Side-chain swaps in a minibinder against a Eubacteriales transglutaminase domain-containing protein

The target, a transglutaminase domain-containing protein from Eubacteriales (possibly a single domain of it): MQNVEKIRKLAEQMRSTLTKMEYDEFPDSDFLLGYPRGCCGDVSNLLAKFLRDNGIECEYVWGMMGRQSHAWLECDALIVDITADQFPEIKEQILITADKSWHKKFKRQRRSDGDFEKFNFYNKHRLTTIYKNILLRISREKRSDLE

The starting minibinder, 71 residues long: MKFIFEDYEEEMEELMEEIEEIKKQHKNMTEEDIEKFTNQLLDWAANHFGGKLLSDEEFYELRDFIREELR

The predicted pose of the binder on its target:
Amino acid sequence: MQNVEKIRKLAEQMRSTLTKMEYDEFPDSDFLLGYPRGCCGDVSNLLAKFLRDNGIECEYVWGMMGRQSHAWLECDALIVDITADQFPEIKEQILITADKSWHKKFKRQRRSDGDFEKFNFYNKHRLTTIYKNILLRISREKRSDLE
Amino acid sequence: MKFIFEDYEEEMEELMEEIEEIKKQHKNMTEEDIEKFTNQLLDWAANHFGGKLLSDEEFYELRDFIREELR
């Protein structure tokens, strides 16, 4: 049984943190600075790790609509997608829905656990660094709230 | 040579389009330029197809392919 409210809070926290991060908090790539454009795979890998660290298992899914690739998470029966608003027909920054009709437009779907600890060295190192910086920001925000 | 290309035909077509756009915009690239764009394209591949799941050996083969195409 999924906990939609917990998933929503964690996804909102991840997206908020990613949009606040500065250029020097990303390794020698400014790819995530164009958020949400062009970073759907990285963001989904980072969110999957964040959800997993908070007790929620998801599946990483990627596919193609024509020449346009997209990646997202599926937690049981729920789509969890925090980069879908890169497409003009999607307004939700945090898209959590059981309605898979839009995502079915992406064909040849491939599925994995999305665990970046299992990636090749280049991508593992890059995403591990980004994730550490995400956690540092979240930690600072928690301390500020407790003041 | 046929390791990743057969399974990712459309993705490789997208990669080649990105390579050609870079070459159109940047004539007479230095070796430093080529390394910079190679790394950008590896990040692009990681976000647009299964480049993250390639073995280290396959990943370096992709990197070398990109380098040569940029030349």
């Amino acid at each position: 049984m999924q906990n939609v409210e917990k998933i929503r809070k964690l996804a909102e926290q991840m997206r908020s943190t990613l949009t606040k991060m500065e250029y020097d908090e990303f390794p020698d790539s400014d790819f995530l600075l164009g958020y949400p454009r062009g970073c759907c795979g990285d963001v989904s890998n980072l969110l999957a790790k964040f959800l997993r660290d908070n007790g929620i298992e998801c599946e990483y899914v990627w596919g193609m609509m024509g020449r346009q690739s997209h990646a997202w998470l599926e937690c049981d029966a729920l789509i969890v997608d925090i980069t879908a608003d890169q497409f003009p027909e999607i307004k939700e920054q945090i898209l959590i829905t059981a309605d898979k009709s839009w995502h079915k437009k992406f064909k040849r779907q491939r599925r994995s656990d999305g665990d970046f600890e299992k990636f090749n060295f280049y991508n593992k190192h890059r995403l591990t660094t980004i994730y550490k910086n995400i956690l540092l920001r979240i930690s600072r925000e928690k301390r500020s709230d407790l003041e | 040579m046929k390791f990743i290309f057969e399974d990712y035909e459309e993705e490789m077509e997208e990669l080649m389009e990105e390579i050609e756009e870079i070459k159109k915009q940047h004539k007479n690239m230095t070796e430093e330029d080529i390394e910079k764009f190679t790394n950008q394209l590896l990040d692009w591949a990681a976000n647009h197809f299964g480049g993250k799941l390639l073995s280290d050996e396959e990943f370096y083969e992709l990197r070398d392919f990109i380098r040569e195409e940029l030349r």

The site centred on a helical stretch of the target around Gly41 and Asp42 and on the segment from Phe119 to Arg126. The binder met this surface with helix 3, the following loop and helix 4, while its acidic helix 2 faced target Arg67 and Arg108. Nothing was measured at the bench, and all structures and changes in binding were computed predictions. Each mutant was built on the best design so far, the parent, and compared with it.

1. L42Y+L54H reduced predicted binding. In the parent, Leu42 on helix 3 only grazed target Tyr122, and Leu54 in the loop hydrogen-bonded to target Asn120 through its backbone. The mutant could not be placed reliably on the target, so the contacts did not show which of the new rings was unwelcome.

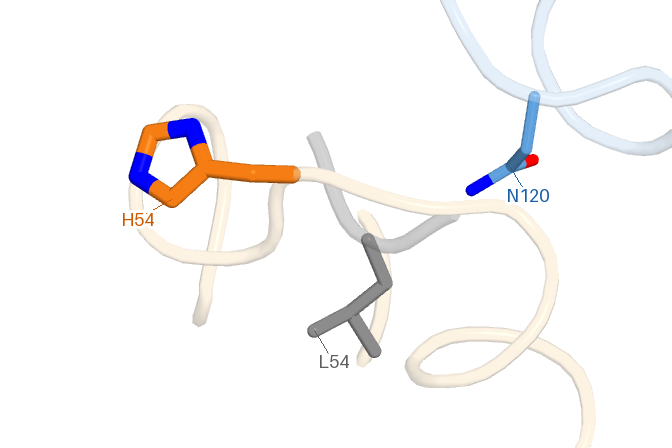
L54H beside target Asn120, with the mutant laid onto the parent's pose, the old side chain in gray, the new in orange and the target in blue. The close-ups each come from a single predicted structure, whose polar contacts are dashed; the text follows the consensus of the predictions, so the two can differ.

2. N47W+K52I also reduced predicted binding. Binder Asn47, on helix 3, had hydrogen-bonded to the target backbone at Gly41 and Asp42 and to the Asp42 side chain, while binder Lys52 formed a salt bridge with that aspartate. Tryptophan cannot mimic a compact amide and isoleucine has no charge, so either swap could have mattered. No dependable pose emerged.

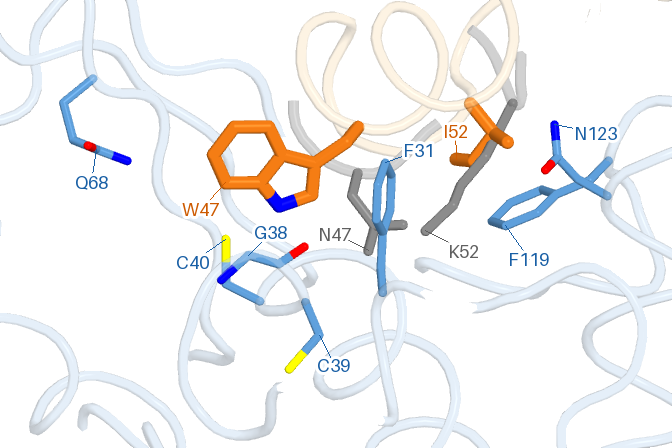
N47W+K52I among target Phe31, Cys39, Phe119 and Asn123.

3. With W44L+L54Q, predicted binding was reduced. Binder Trp44 had made only glancing contact with target Phe31, and the bond from binder Leu54 to target Asn120 used backbone atoms that glutamine also has. These contacts did not explain the loss, and the mutant's placement was uncertain.

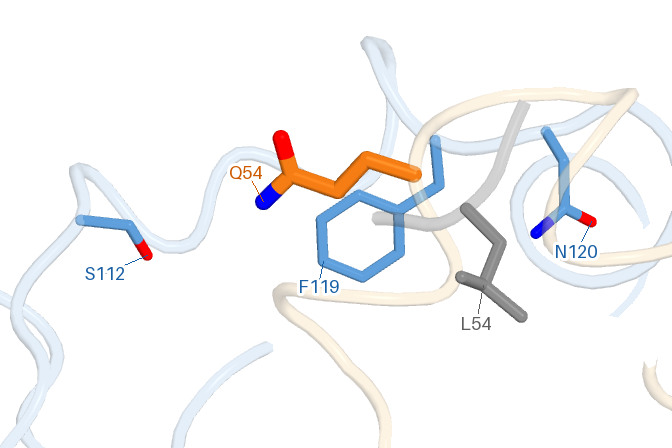
L54Q near target Ser112, Phe119 and Asn120.

4. L54P+D56N gave reduced predicted binding, leaving the starting design as the parent. Binder Asp56, on helix 4, had hydrogen-bonded to the backbone of target Phe121, next to the bond between binder Leu54 and target Asn120. Proline lacks a backbone NH and restricts the chain, so it may have disturbed the loop, though there was no trustworthy pose to check.

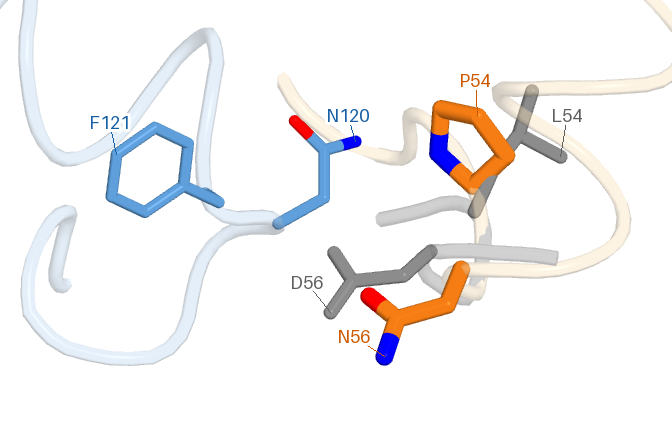
L54P+D56N laid onto the parent's pose, with target Asn120 and Phe121.

5. D43L+F59L improved predicted binding and became the parent. Binder Asp43, on helix 3, had hydrogen-bonded to target Ser29 and Tyr122 and paired with Arg126. Leucine instead lay against target Phe31, Tyr35 and Arg126, suggesting that this partly aromatic patch did not require a charge. On helix 4, the smaller Leu59 kept phenylalanine's contact with target Tyr122 but not with Asn120. Either swap could have supplied the gain.

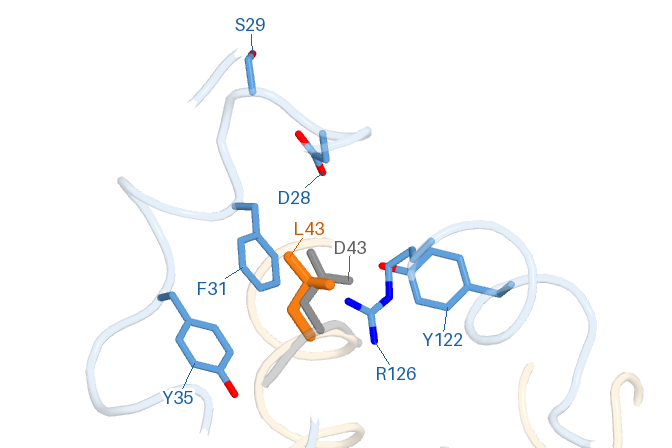
D43L among target Ser29, Phe31, Tyr35, Tyr122 and Arg126.

6. E11Q+N47Y sharply reduced predicted binding. Binder Glu11 was only just in reach of target Met64 and Arg108 in this parent, whereas binder Asn47 still bonded to target Gly41 and Asp42. The mutant found no convincing pose. A bulky ring in place of that closely fitted amide seemed the likelier cause, although the swaps were not separated.

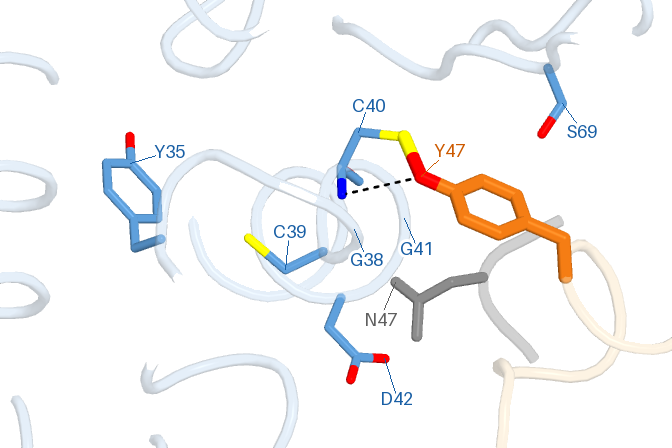
N47Y beside target Cys39, Cys40, Gly41 and Asp42.

7. For W44F+K52A, predicted binding was improved, and both swaps were kept. Position 44 stayed marginal, brushing target Phe31 rather than Tyr35 and Arg37. Binder Ala52 gave up lysine's salt bridge to target Asp42 and hydrogen bond to Asn45, but stayed against Phe119 and Asn123 and gained a main-chain bond with Asn120. The backbones of binder Asn47 and His48 also picked up bonds to target Gly41 and Ser69, respectively. Smaller side chains may have let the main chain seat more closely.

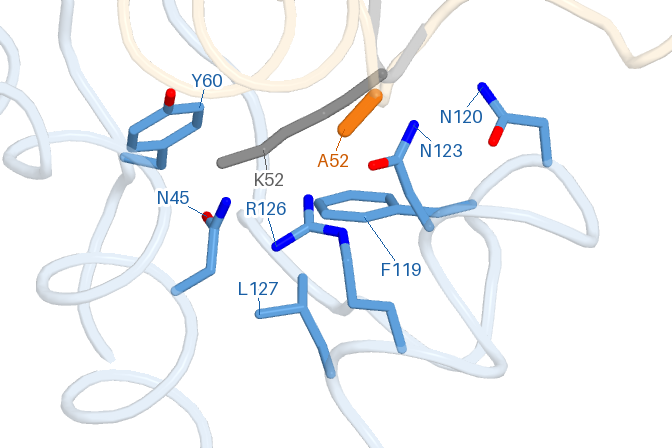
K52A with target Asn45, Phe119, Asn120 and Asn123.

8. A52K+L54D reduced predicted binding by a wide margin. The restored lysine touched target Phe119 without recovering its salt bridge, and binder residues 51, 52 and 54 lost their backbone bonds to target Asn120, although binder Leu53 acquired one. The loop had apparently shifted, whether from the length of lysine, the charge of aspartate or both.

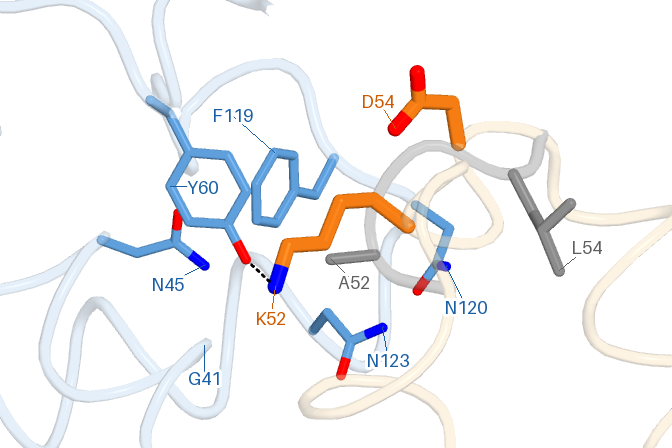
A52K+L54D near target Gly41, Phe119, Asn120 and Asn123.

9. L43N+Y60Q improved predicted binding and was carried forward. Binder Asn43 stayed against target Arg126, as leucine had, and added hydrogen bonds to it and to Tyr122. Elsewhere, binder Leu42 settled onto target Tyr122 and binder Tyr8 bonded to target Arg110. Position 60 had no lasting contact before or after, so the small neutral amide at 43 was the more plausible, though unproven, source of the gain.

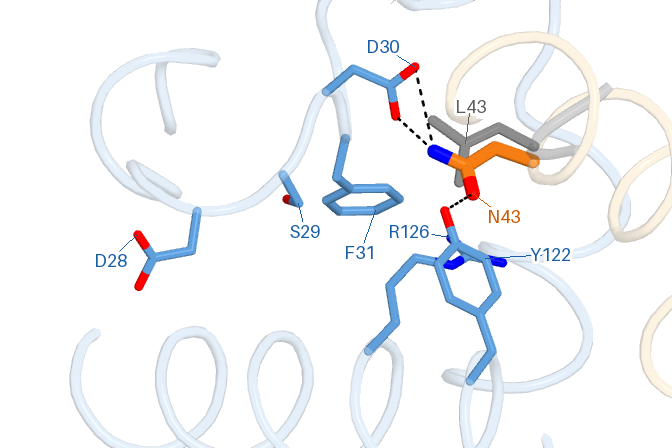
L43N among target Asp28, Phe31, Tyr122 and Arg126.

10. E14M+H48T became the next parent, with improved predicted binding. On helix 2, Glu14 had scarcely reached the target, but methionine rested on its Met64 and Arg67, as suits a flexible nonpolar chain beside a thioether and an arginine's aliphatic stem. Binder Thr48 lost histidine's packing on target Gly38 and its hydrogen bonds to Ser69. Meanwhile binder Glu11 paired with target Arg108, and binder Asp56 closed onto target Phe121. These additions presumably outweighed the losses.

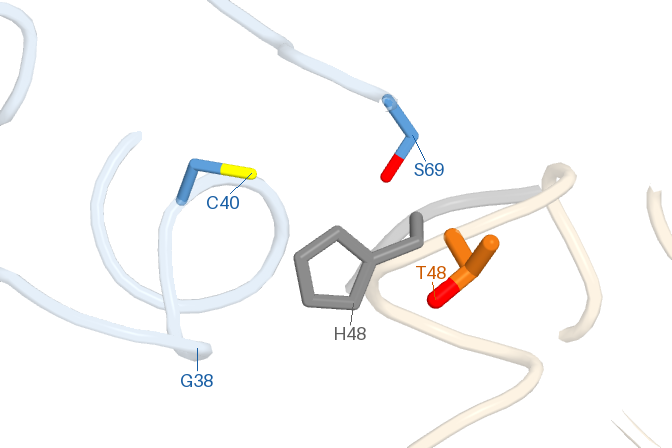
H48T beside target Gly38, Cys40 and Ser69.

11. E10V+D56N left predicted binding essentially unchanged, and the parent was retained. Binder position 10 traded a salt bridge with target Arg108 for packing against Arg67, which also gained binder Glu13 as a charged partner. Binder Asn56 reproduced aspartate's contacts with target Asn120 and Phe121, including the bond to the Phe121 backbone.

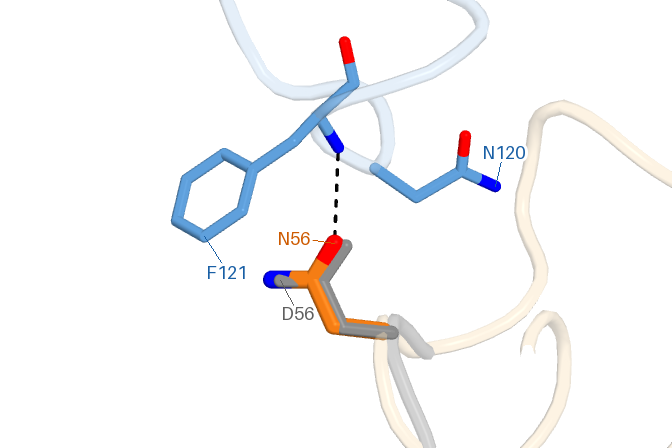
D56N with target Asn120 and Phe121.

12. E21K+D56N made no appreciable difference to predicted binding and was not kept. Binder residue 21 had no persistent target contact with either charge, and Asn56 again behaved like aspartate. This suggested that shape and a hydrogen-bonding oxygen mattered more at 56 than charge, and in hindsight pointed to the proline in mutant 4, albeit in a different parent.

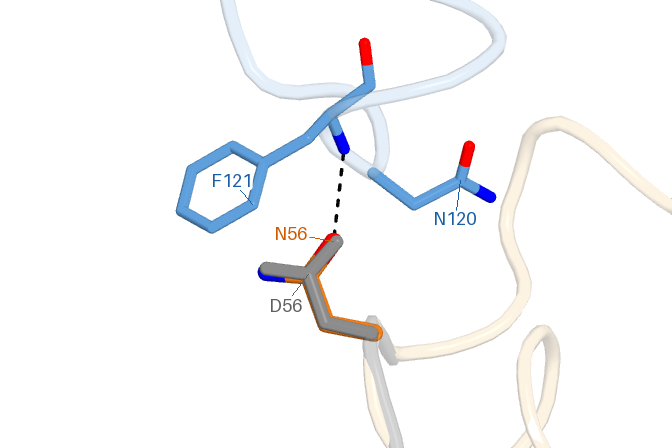
D56N facing target Asn120 and Phe121.

13. With E13Y+D56L, predicted binding was greatly reduced. Binder residue 13 merely skimmed target Arg67 in either form. Binder Leu56 still touched target Asn120 but lost its packing and hydrogen bond with Phe121, and binder Leu53 came away from target Ser112. Leucine is close to aspartate and asparagine in shape but cannot accept a hydrogen bond, so the missing polar tip was the probable cause.

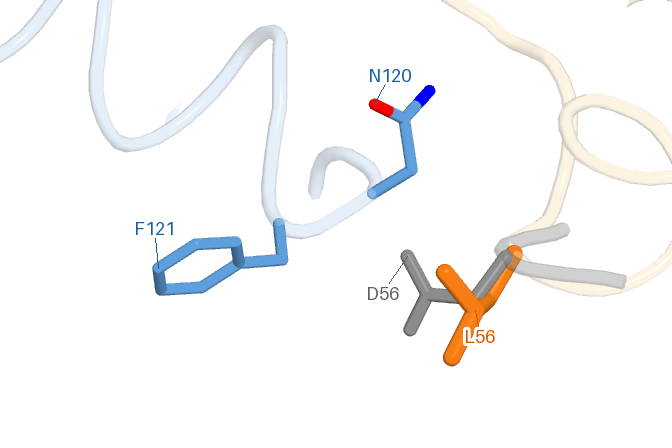
D56L next to target Asn120 and Phe121.

14. Y8E+L59Q had about the same predicted binding as the parent, which stayed. Binder Glu8 replaced tyrosine's hydrogen bond and packing on target Arg110 with a salt bridge. Binder Gln59 lay against target Asn120 and Tyr122, as leucine did in this parent, and added a hydrogen bond to Asn120. Gains at target Arg67 and Ser69 came with lost packing at Met64 and Ser112, perhaps an even exchange.

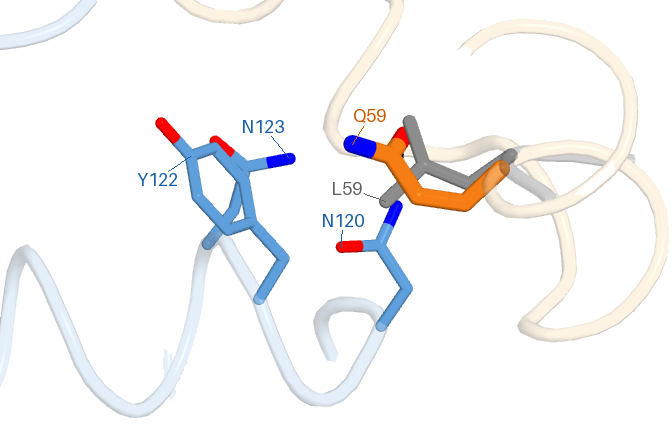
L59Q with target Asn120, Tyr122 and Asn123.

15. After D56N+L59Q, predicted binding was again much the same, and neither swap was adopted. Both amides preserved the packing of helix 4, and binder Gln59 once more bonded to target Asn120. Binder Glu13 and Asn47 gained polar contacts, while binder Leu53 left target Ser112. Extra hydrogen bonds may have bought little because polar groups must shed water to make them.

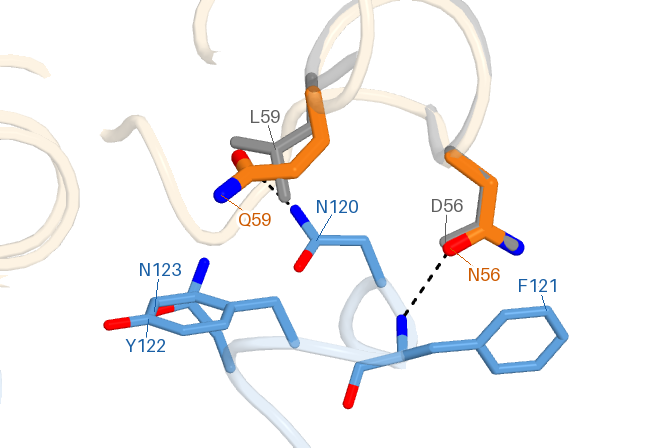
D56N+L59Q along target Asn120, Phe121, Tyr122 and Asn123.

16. N43Q+L54T strongly reduced predicted binding. Longer by a methylene, binder Gln43 kept the parent's bond to the backbone of target Asp28 but lost those to Tyr122 and Arg126. In the binder loop, Thr54 and Leu53 made backbone bonds to target Asn120, but Gly51 lost its own and Ala52 slipped off target Phe119. Both regions were disturbed, so neither swap could be singled out.

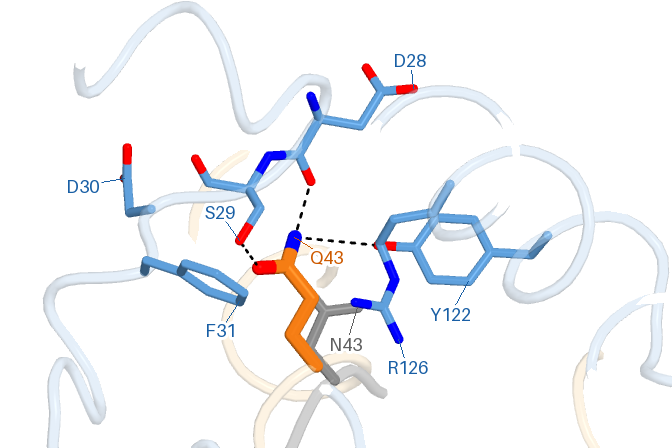
N43Q among target Asp28, Ser29, Tyr122 and Arg126.

17. N47L+L59H reduced predicted binding. Binder His59 kept leucine's contacts with target Asn120 and Tyr122. Binder Leu47, however, lost the hydrogen bonds to target Gly41 and Asp42, lying instead against Cys40 and Ser69 with a backbone bond to Trp62. Since leucine is far smaller than the rings tried earlier, the position appeared to need the amide's chemistry as well as its size.

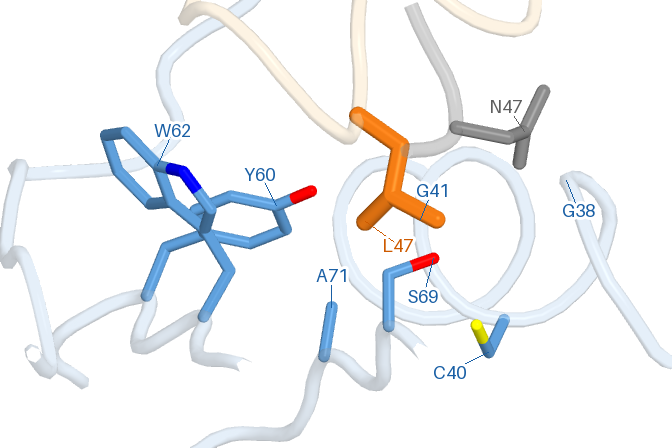
N47L near target Cys40, Gly41, Trp62 and Ser69.

18. E17R+A52G left predicted binding about level, and the parent stood. Binder Arg17 lost glutamate's salt bridge and lay against target Arg67 despite their like charges. Binder Gly52 gave up alanine's packing on target Phe119 and Asn123 but preserved the backbone bonds to Asn120. Those bonds seemed to count for more than the methyl group or the outlying salt bridge.

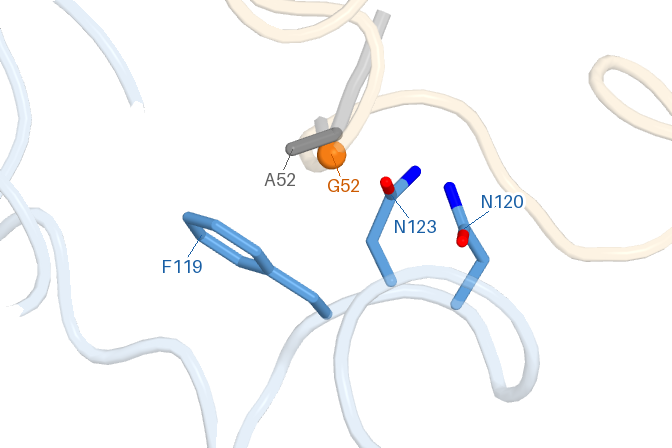
A52G beside target Phe119, Asn120 and Asn123.

The best design overall was mutant 10, which carried E14M+D43N+W44F+H48T+K52A+F59L+Y60Q relative to the start. Its predicted binding was greatly improved over the starting design, and its interface was modelled with confidence.

Its sequence: MKFIFEDYEEEMEMLMEEIEEIKKQHKNMTEEDIEKFTNQLLNFAANTFGGALLSDEELQELRDFIREELR

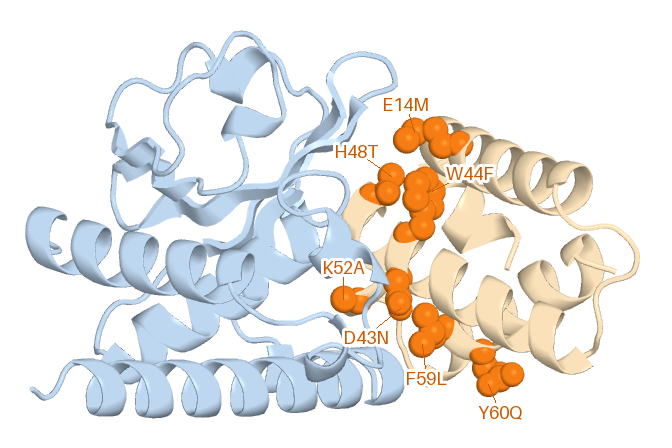
The whole final complex, with the target in pale blue, the binder in pale orange and side chains that differ from the start as orange spheres.

The predictions favored a binder anchored by short polar side chains and a closely seated loop, though the paired swaps made each preference an inference. On helix 3, they favored Asn47 against target Gly41 and Asp42, and Asn43 among target Asp28, Tyr122 and Arg126. The binder loop from 51 to 54 held target Asn120 through its backbone, and did best with alanine or glycine at 52 and leucine retained at 54. On helix 4, position 56 wanted aspartate or asparagine to bond to the backbone of target Phe121, while leucine or glutamine served at 59 against target Tyr122. Binder Met14 offered nonpolar contact with target Met64 and Arg67, and the salt bridges nearby appeared negotiable.

The changes to avoid, on these predictions, were aromatic or aliphatic replacements for binder Asn47, leucine at 56, and probably glutamine at 43 or a large side chain at 52. Binder Leu54 was also best left alone: although its steady contact ran through the backbone, every mutant that replaced it had reduced predicted binding.